# Nanobody variants against Thermotoga maritima 3-dehydroquinate dehydratase

Target, 3-dehydroquinate dehydratase: MKVLVVNGPNLNMLGKRDKNIYGNFSHEDLVKMIEDWGRKNGVEVEVFQSNHEGKILDRLHRLDFDGLVINPGAFTHYSYAIRDALEIVKVPKVEVHISNIHRREEFRRRSVTAEVCDGQISGLGVYGYLLALEYIKKKLEELT

Starting nanobody, numbered sequentially along the chain: QVQLVESGGGVVQPGRSLRLSCAASGFTFSDYNMGWYRQAPGKQRELVARILMLVGFANYADSVKGRFTISRDNSKNTMYLQMNSLKPEDTAVYYCAADSSLADLDRIDYWGQGTQVTVSS

Predicted complex (target, then binder):
Amino acid sequence: MKVLVVNGPNLNMLGKRDKNIYGNFSHEDLVKMIEDWGRKNGVEVEVFQSNHEGKILDRLHRLDFDGLVINPGAFTHYSYAIRDALEIVKVPKVEVHISNIHRREEFRRRSVTAEVCDGQISGLGVYGYLLALEYIKKKLEELT
Amino acid sequence: QVQLVESGGGVVQPGRSLRLSCAASGFTFSDYNMGWYRQAPGKQRELVARILMLVGFANYADSVKGRFTISRDNSKNTMYLQMNSLKPEDTAVYYCAADSSLADLDRIDYWGQGTQVTVSS
């Protein structure tokens, strides 16, 4: 089984926004962690990151995966293009946010994309990706 | 009462190895991410290595990749840092740290008192 992980805009800069002593868990570290999970669980994983809405759409449209984890970044709050692409995707899918979006500005607390996902995990850091992957693995095992 | 107690620091020549230990008590060790931080004189404290709870994924500062290895033994409530091929630039006070979060703006929940590592001829 294959699971696609999509990271939207600015996630390539993970760990680079705060240059204090606490936060340097990079996007490369995130990819490695997800790939390690895939090897340990017998799941093929692909991580795709883009700052470009159209490239995310094109990747989703390939429909060559059995499950989806998506962090749409800022597109979460206003991209009906991504929302409509997610509706086309008929596999188990989970939206993830590293930060707790419900503690942020009012315009960041709404997700137009989550309504077409199985669920949303928000505010559990990078661990939220692993929780999403565990859910998808369980759902796919139930379908077979 | 939470305690993090570092040991294994000392004075060594360049190219040698040291192993640091951090003994933890007063909290559920397996529920925490563990890390090593260091601070050289006149510099800010920086992450050296971190090992995540549950999955055991480790990430390293670029300056130590390939030379240092972090590990944890949850049965002994102990974290380790194996430091190989030591360089004078590795001279610092090394701190054990614990945190229960991976969020972008995480704070370290607990700090150790530090152990001195000095690499000189």

All structures and binding effects described here were computed, not measured.

1. Variant G56D with D106N, predicted outcome: slightly tighter binding than the starting design. In CDR2, G56 had no steady contact, whereas D56 grazed target K40. In CDR3, D106 had brushed target Y22, and N106 extended that light contact to N20 and G23. Binder N33 also gained a hydrogen bond to target Y127, and binder L52 packed against the same tyrosine. An acid near a lysine may have helped, but neither change was tested alone. This variant became the parent.

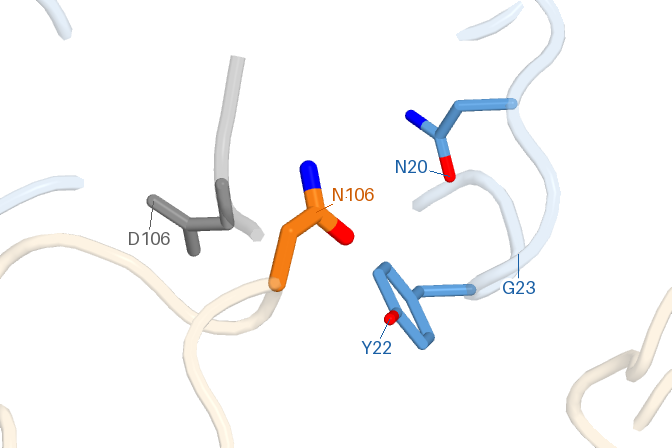
D106N beside target N20, Y22 and G23, with the old side chain gray, the new one orange and target residues blue. These views use one predicted model apiece and draw its polar contacts as dashes; only those that persist from model to model count as bonds in the text.

2. With D31N and N106G, the binder was predicted to hold the target much as before. Position 31, in CDR1, made no steady contact in either form, and G106 lay lightly against target I21 and G23. The pose shifted: binder L47 gained a backbone hydrogen bond with target Y22, while binder N33 and L52 lost their contacts with target Y127. Gains and losses may have cancelled, and the parent was kept.

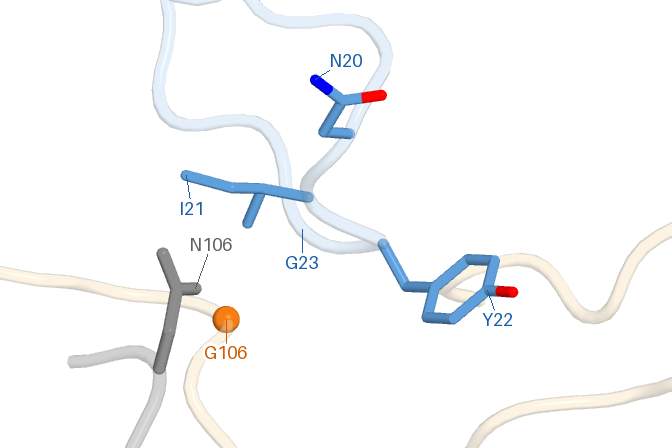
N106G with target N20, I21, Y22 and G23.

3. The computed effect of M53K with A103I on binding was neutral. In CDR2, M53 had skimmed target Y127, while K53 found no steady partner. In CDR3, A103 had rested on target L124, and the bulkier I103 met the neighboring G123 instead. The extra hydrophobic bulk seemed only to relocate a contact. Neither change was retained.

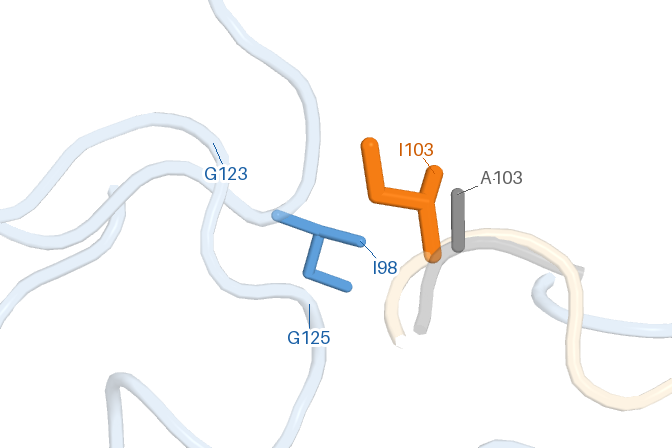
A103I with target I98, G123 and G125, the old binder laid onto the new pose.

4. When L102F and N106D were applied, predicted binding stayed flat. In CDR3, F102 kept the leucine's contact with target Y127 and also reached L124, but binder A103 lost its own contact with that residue. The ring may simply have taken over surface that was already covered. D106 only grazed target Y22. The parent stood.

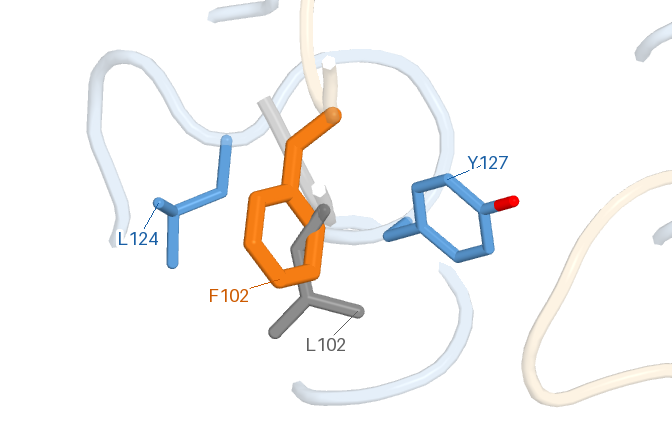
L102F with target L124 and Y127.

5. I rated M53L neutral for predicted binding. The methionine's faint contact with target Y127 gave way to a hydrogen bond from the backbone of L53, and nearby binder L52 and V55 gained packing on target F25 and M33, respectively. The contacts did not explain why these additions brought no benefit. The change was dropped.

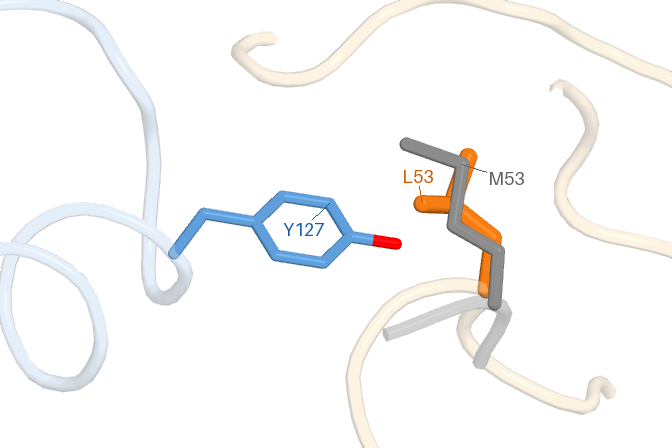
M53L with target Y127.

6. Variant N59H, predicted outcome: slightly tighter binding than the parent. In CDR2, N59 had packed against target F25 and D29, while H59 rested on F25 alone. Binder L47 and R50 gained hydrogen bonds to the target backbone at I21 and Y22, respectively, though binder W111 left Y22. The flat imidazole ring plausibly suited the phenylalanine better than a small amide had. H59 was carried into the new parent.

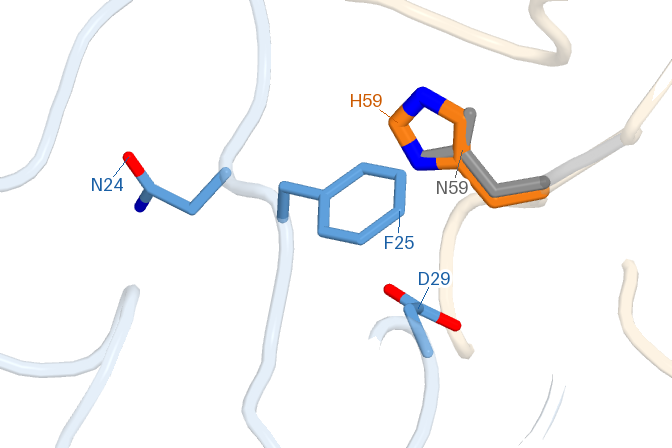
N59H with target N24, F25 and D29.

7. With V55S and N106G, the binder was expected to bind the target less avidly. In CDR2, V55 had sat against L130 on a target helix, whereas the small, polar serine only brushed M33, K40, Y127 and L130. In this parent, N106 had hydrogen-bonded to target N20 and packed against Y22; glycine kept just a trace of the Y22 contact. Either loss could have contributed, and the pair was discarded.

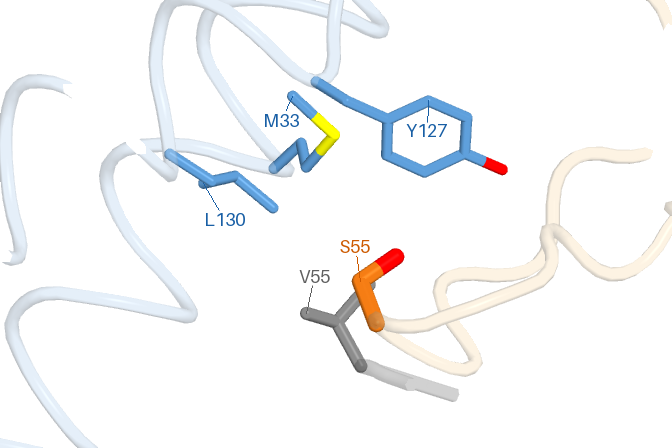
V55S with target M33, Y127 and L130.

8. The modelled effect of A58S with N106D was strongly detrimental. No reliable pose emerged, so the new contacts could not be read. A58, in CDR2, had made no steady target contact, while N106 had engaged target N20 and Y22. Aspartate at 106 had been tolerated in earlier designs, which cast some suspicion on A58S, but the two were not separated. The parent was unchanged.

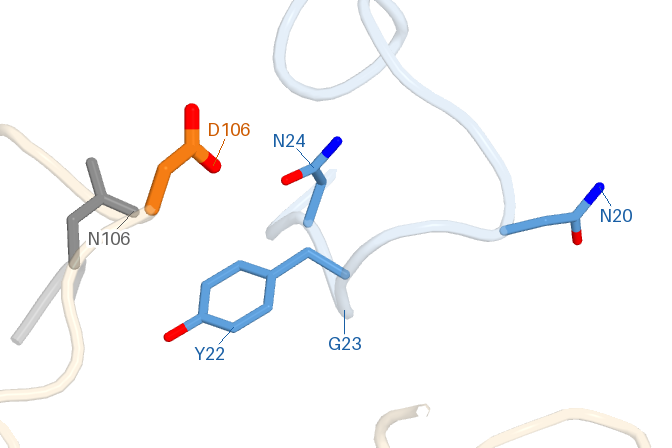
N106D with target N20, Y22, G23 and N24.

9. When F57W was applied, predicted binding fell sharply. F57, in CDR2, had nestled among target F25 and the helix residues D29, K32 and M33. With tryptophan, the binder could not be placed with confidence. The larger double ring may not have fitted a patch that suited a phenyl group. F57 stayed.

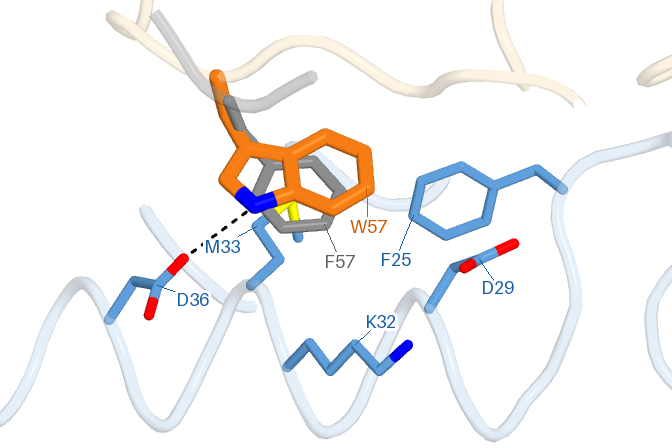
F57W with target F25, D29, K32, M33 and D36.

10. I judged H59L with A103H a loss for predicted binding. L59 still covered target F25 and added D29. H103, however, traded the alanine's packing on target L124 for glancing contacts with target I98, R103 and G123 through G125, and binder L102 came away from target Y127. A new salt bridge from binder D56 to target K40 apparently did not compensate. Disturbed CDR3 packing was a plausible cause, though H59L could not be excluded. Neither was kept.

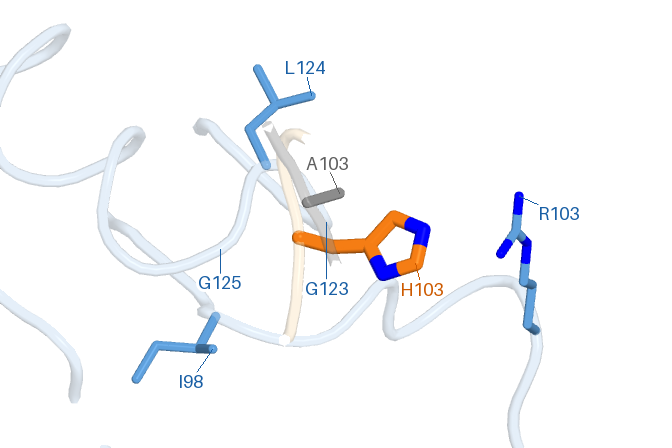
A103H with target I98, R103, G123, L124 and G125.

11. Variant D99N with N106G, predicted outcome: tighter binding than the parent. Position 99, in CDR3, had no steady target contact before or after. G106 gave up the asparagine's hydrogen bond to target N20 and its packing on Y22, and merely skimmed I21 and G23. Binder framework residues Q44 and L47 also lost packing along that stretch. The contacts did not explain the gain, though removing a charge and adding a flexible glycine might have let CDR3 settle differently. Both changes entered the new parent.

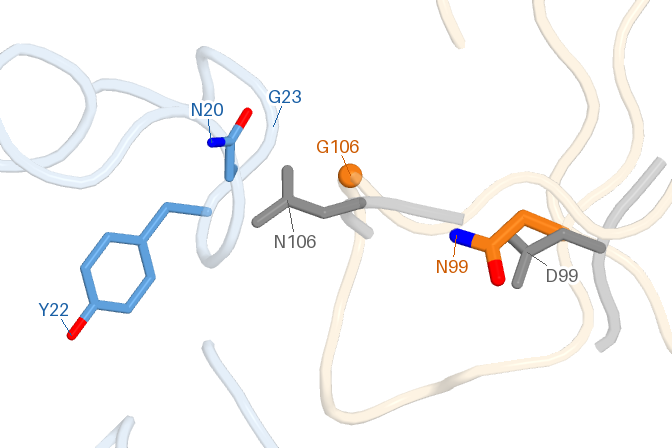
N106G and D99N with target N20, Y22 and G23.

12. With V55S alone, the binder was predicted to bind about as well as the parent. Serine lost the valine's packing on target L130 but kept its backbone hydrogen bond to target K40, and binder K65 gained a salt bridge with target E28. The L130 contact thus seemed dispensable here. This design differed from variant 7 only by D99N and fared better, suggesting that D99N helped despite having no steady contact. The parent kept V55.

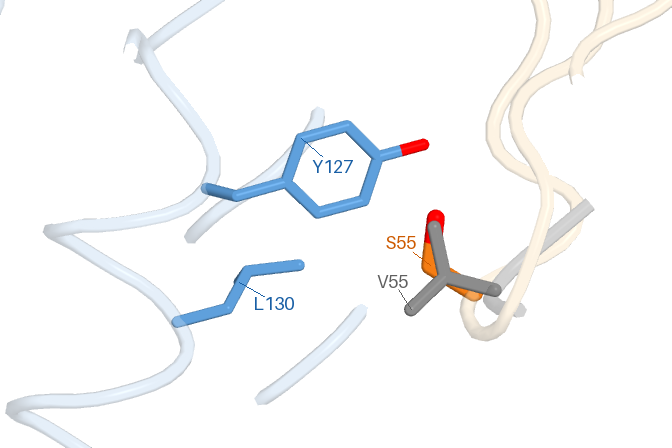
V55S with target Y127 and L130.

13. The predicted effect of V55Y with H59K was severely detrimental. Y55 retained the valine's contacts with target K40 and L130 and added packing and hydrogen bonds with W37 and E134. K59 formed a salt bridge with target D29 and a hydrogen bond to the N24 backbone, but lost the histidine's contact with F25. The pose shifted, bringing binder K65 near the like charge of target K32. That repulsion and the lost F25 contact may have outweighed the additions, though neither change could be blamed alone. Both were set aside.

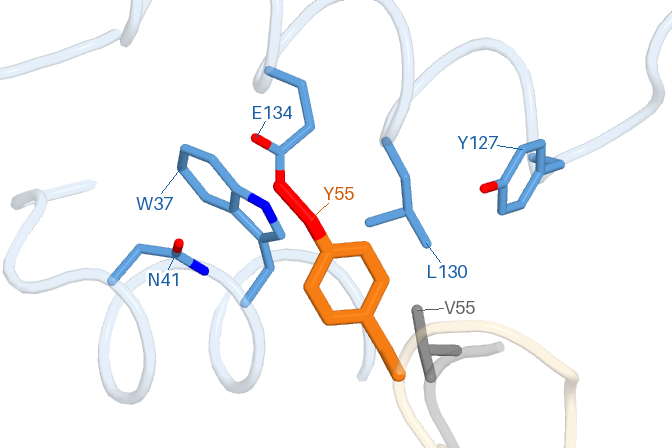
V55Y with target W37, N41, Y127, L130 and E134.

14. I counted F57M as a heavy loss for computed binding. F57 had lain against target F25, D29, K32, M33 and D36, and methionine yielded no trustworthy pose. Since both a flexible hydrophobic chain and a larger aromatic had fared badly, the patch probably favored the particular size and shape of phenylalanine. The parent was retained.

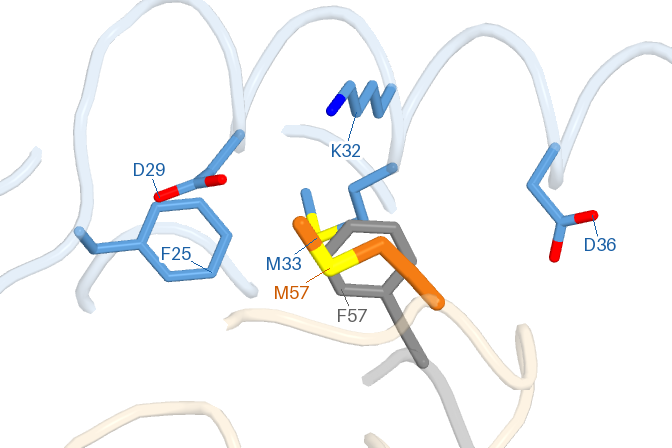
F57M with target F25, D29, K32, M33 and D36.

The best design was variant 11, carrying G56D, N59H, D99N and D106G relative to the start. It was predicted to bind far better than the starting nanobody, with moderate confidence in its modelled interface.

Final sequence: QVQLVESGGGVVQPGRSLRLSCAASGFTFSDYNMGWYRQAPGKQRELVARILMLVDFAHYADSVKGRFTISRDNSKNTMYLQMNSLKPEDTAVYYCAANSSLADLGRIDYWGQGTQVTVSS

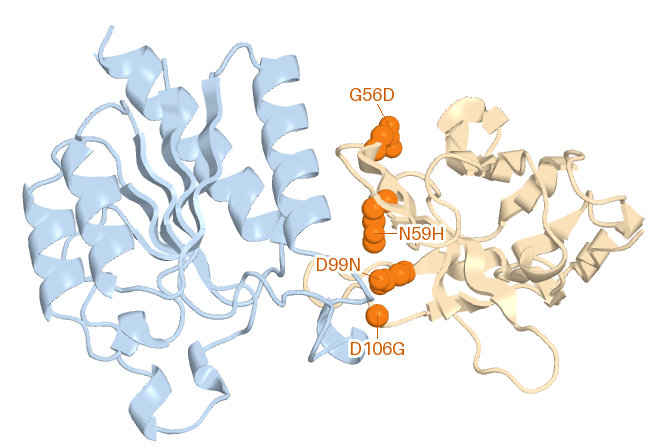
The final complex, with the target pale blue, the binder pale orange and side chains that differ from the start as orange spheres.

Overall, the predictions favored a binder that covered two patches of this target. On target F25 and the helix from D29 to D36, they favored phenylalanine at binder position 57 and, more mildly, histidine at 59. On target L124, Y127 and L130, the interface was carried by the binder's aliphatic L54, V55, L102 and A103, although serine was tolerated at 55 when the backbone bond to target K40 persisted. In CDR3, where L105 also met target F25, the preferred combination was uncharged N99 with G106.

The predictions argued against tryptophan or methionine at 57 and, as pairs only, against A58S with N106D, H59L with A103H, V55Y with H59K, and V55S with N106G while D99 remained. Extra hydrogen bonds and salt bridges did not reliably improve predicted binding, so preserving the fit on both patches appeared to matter more than adding contacts.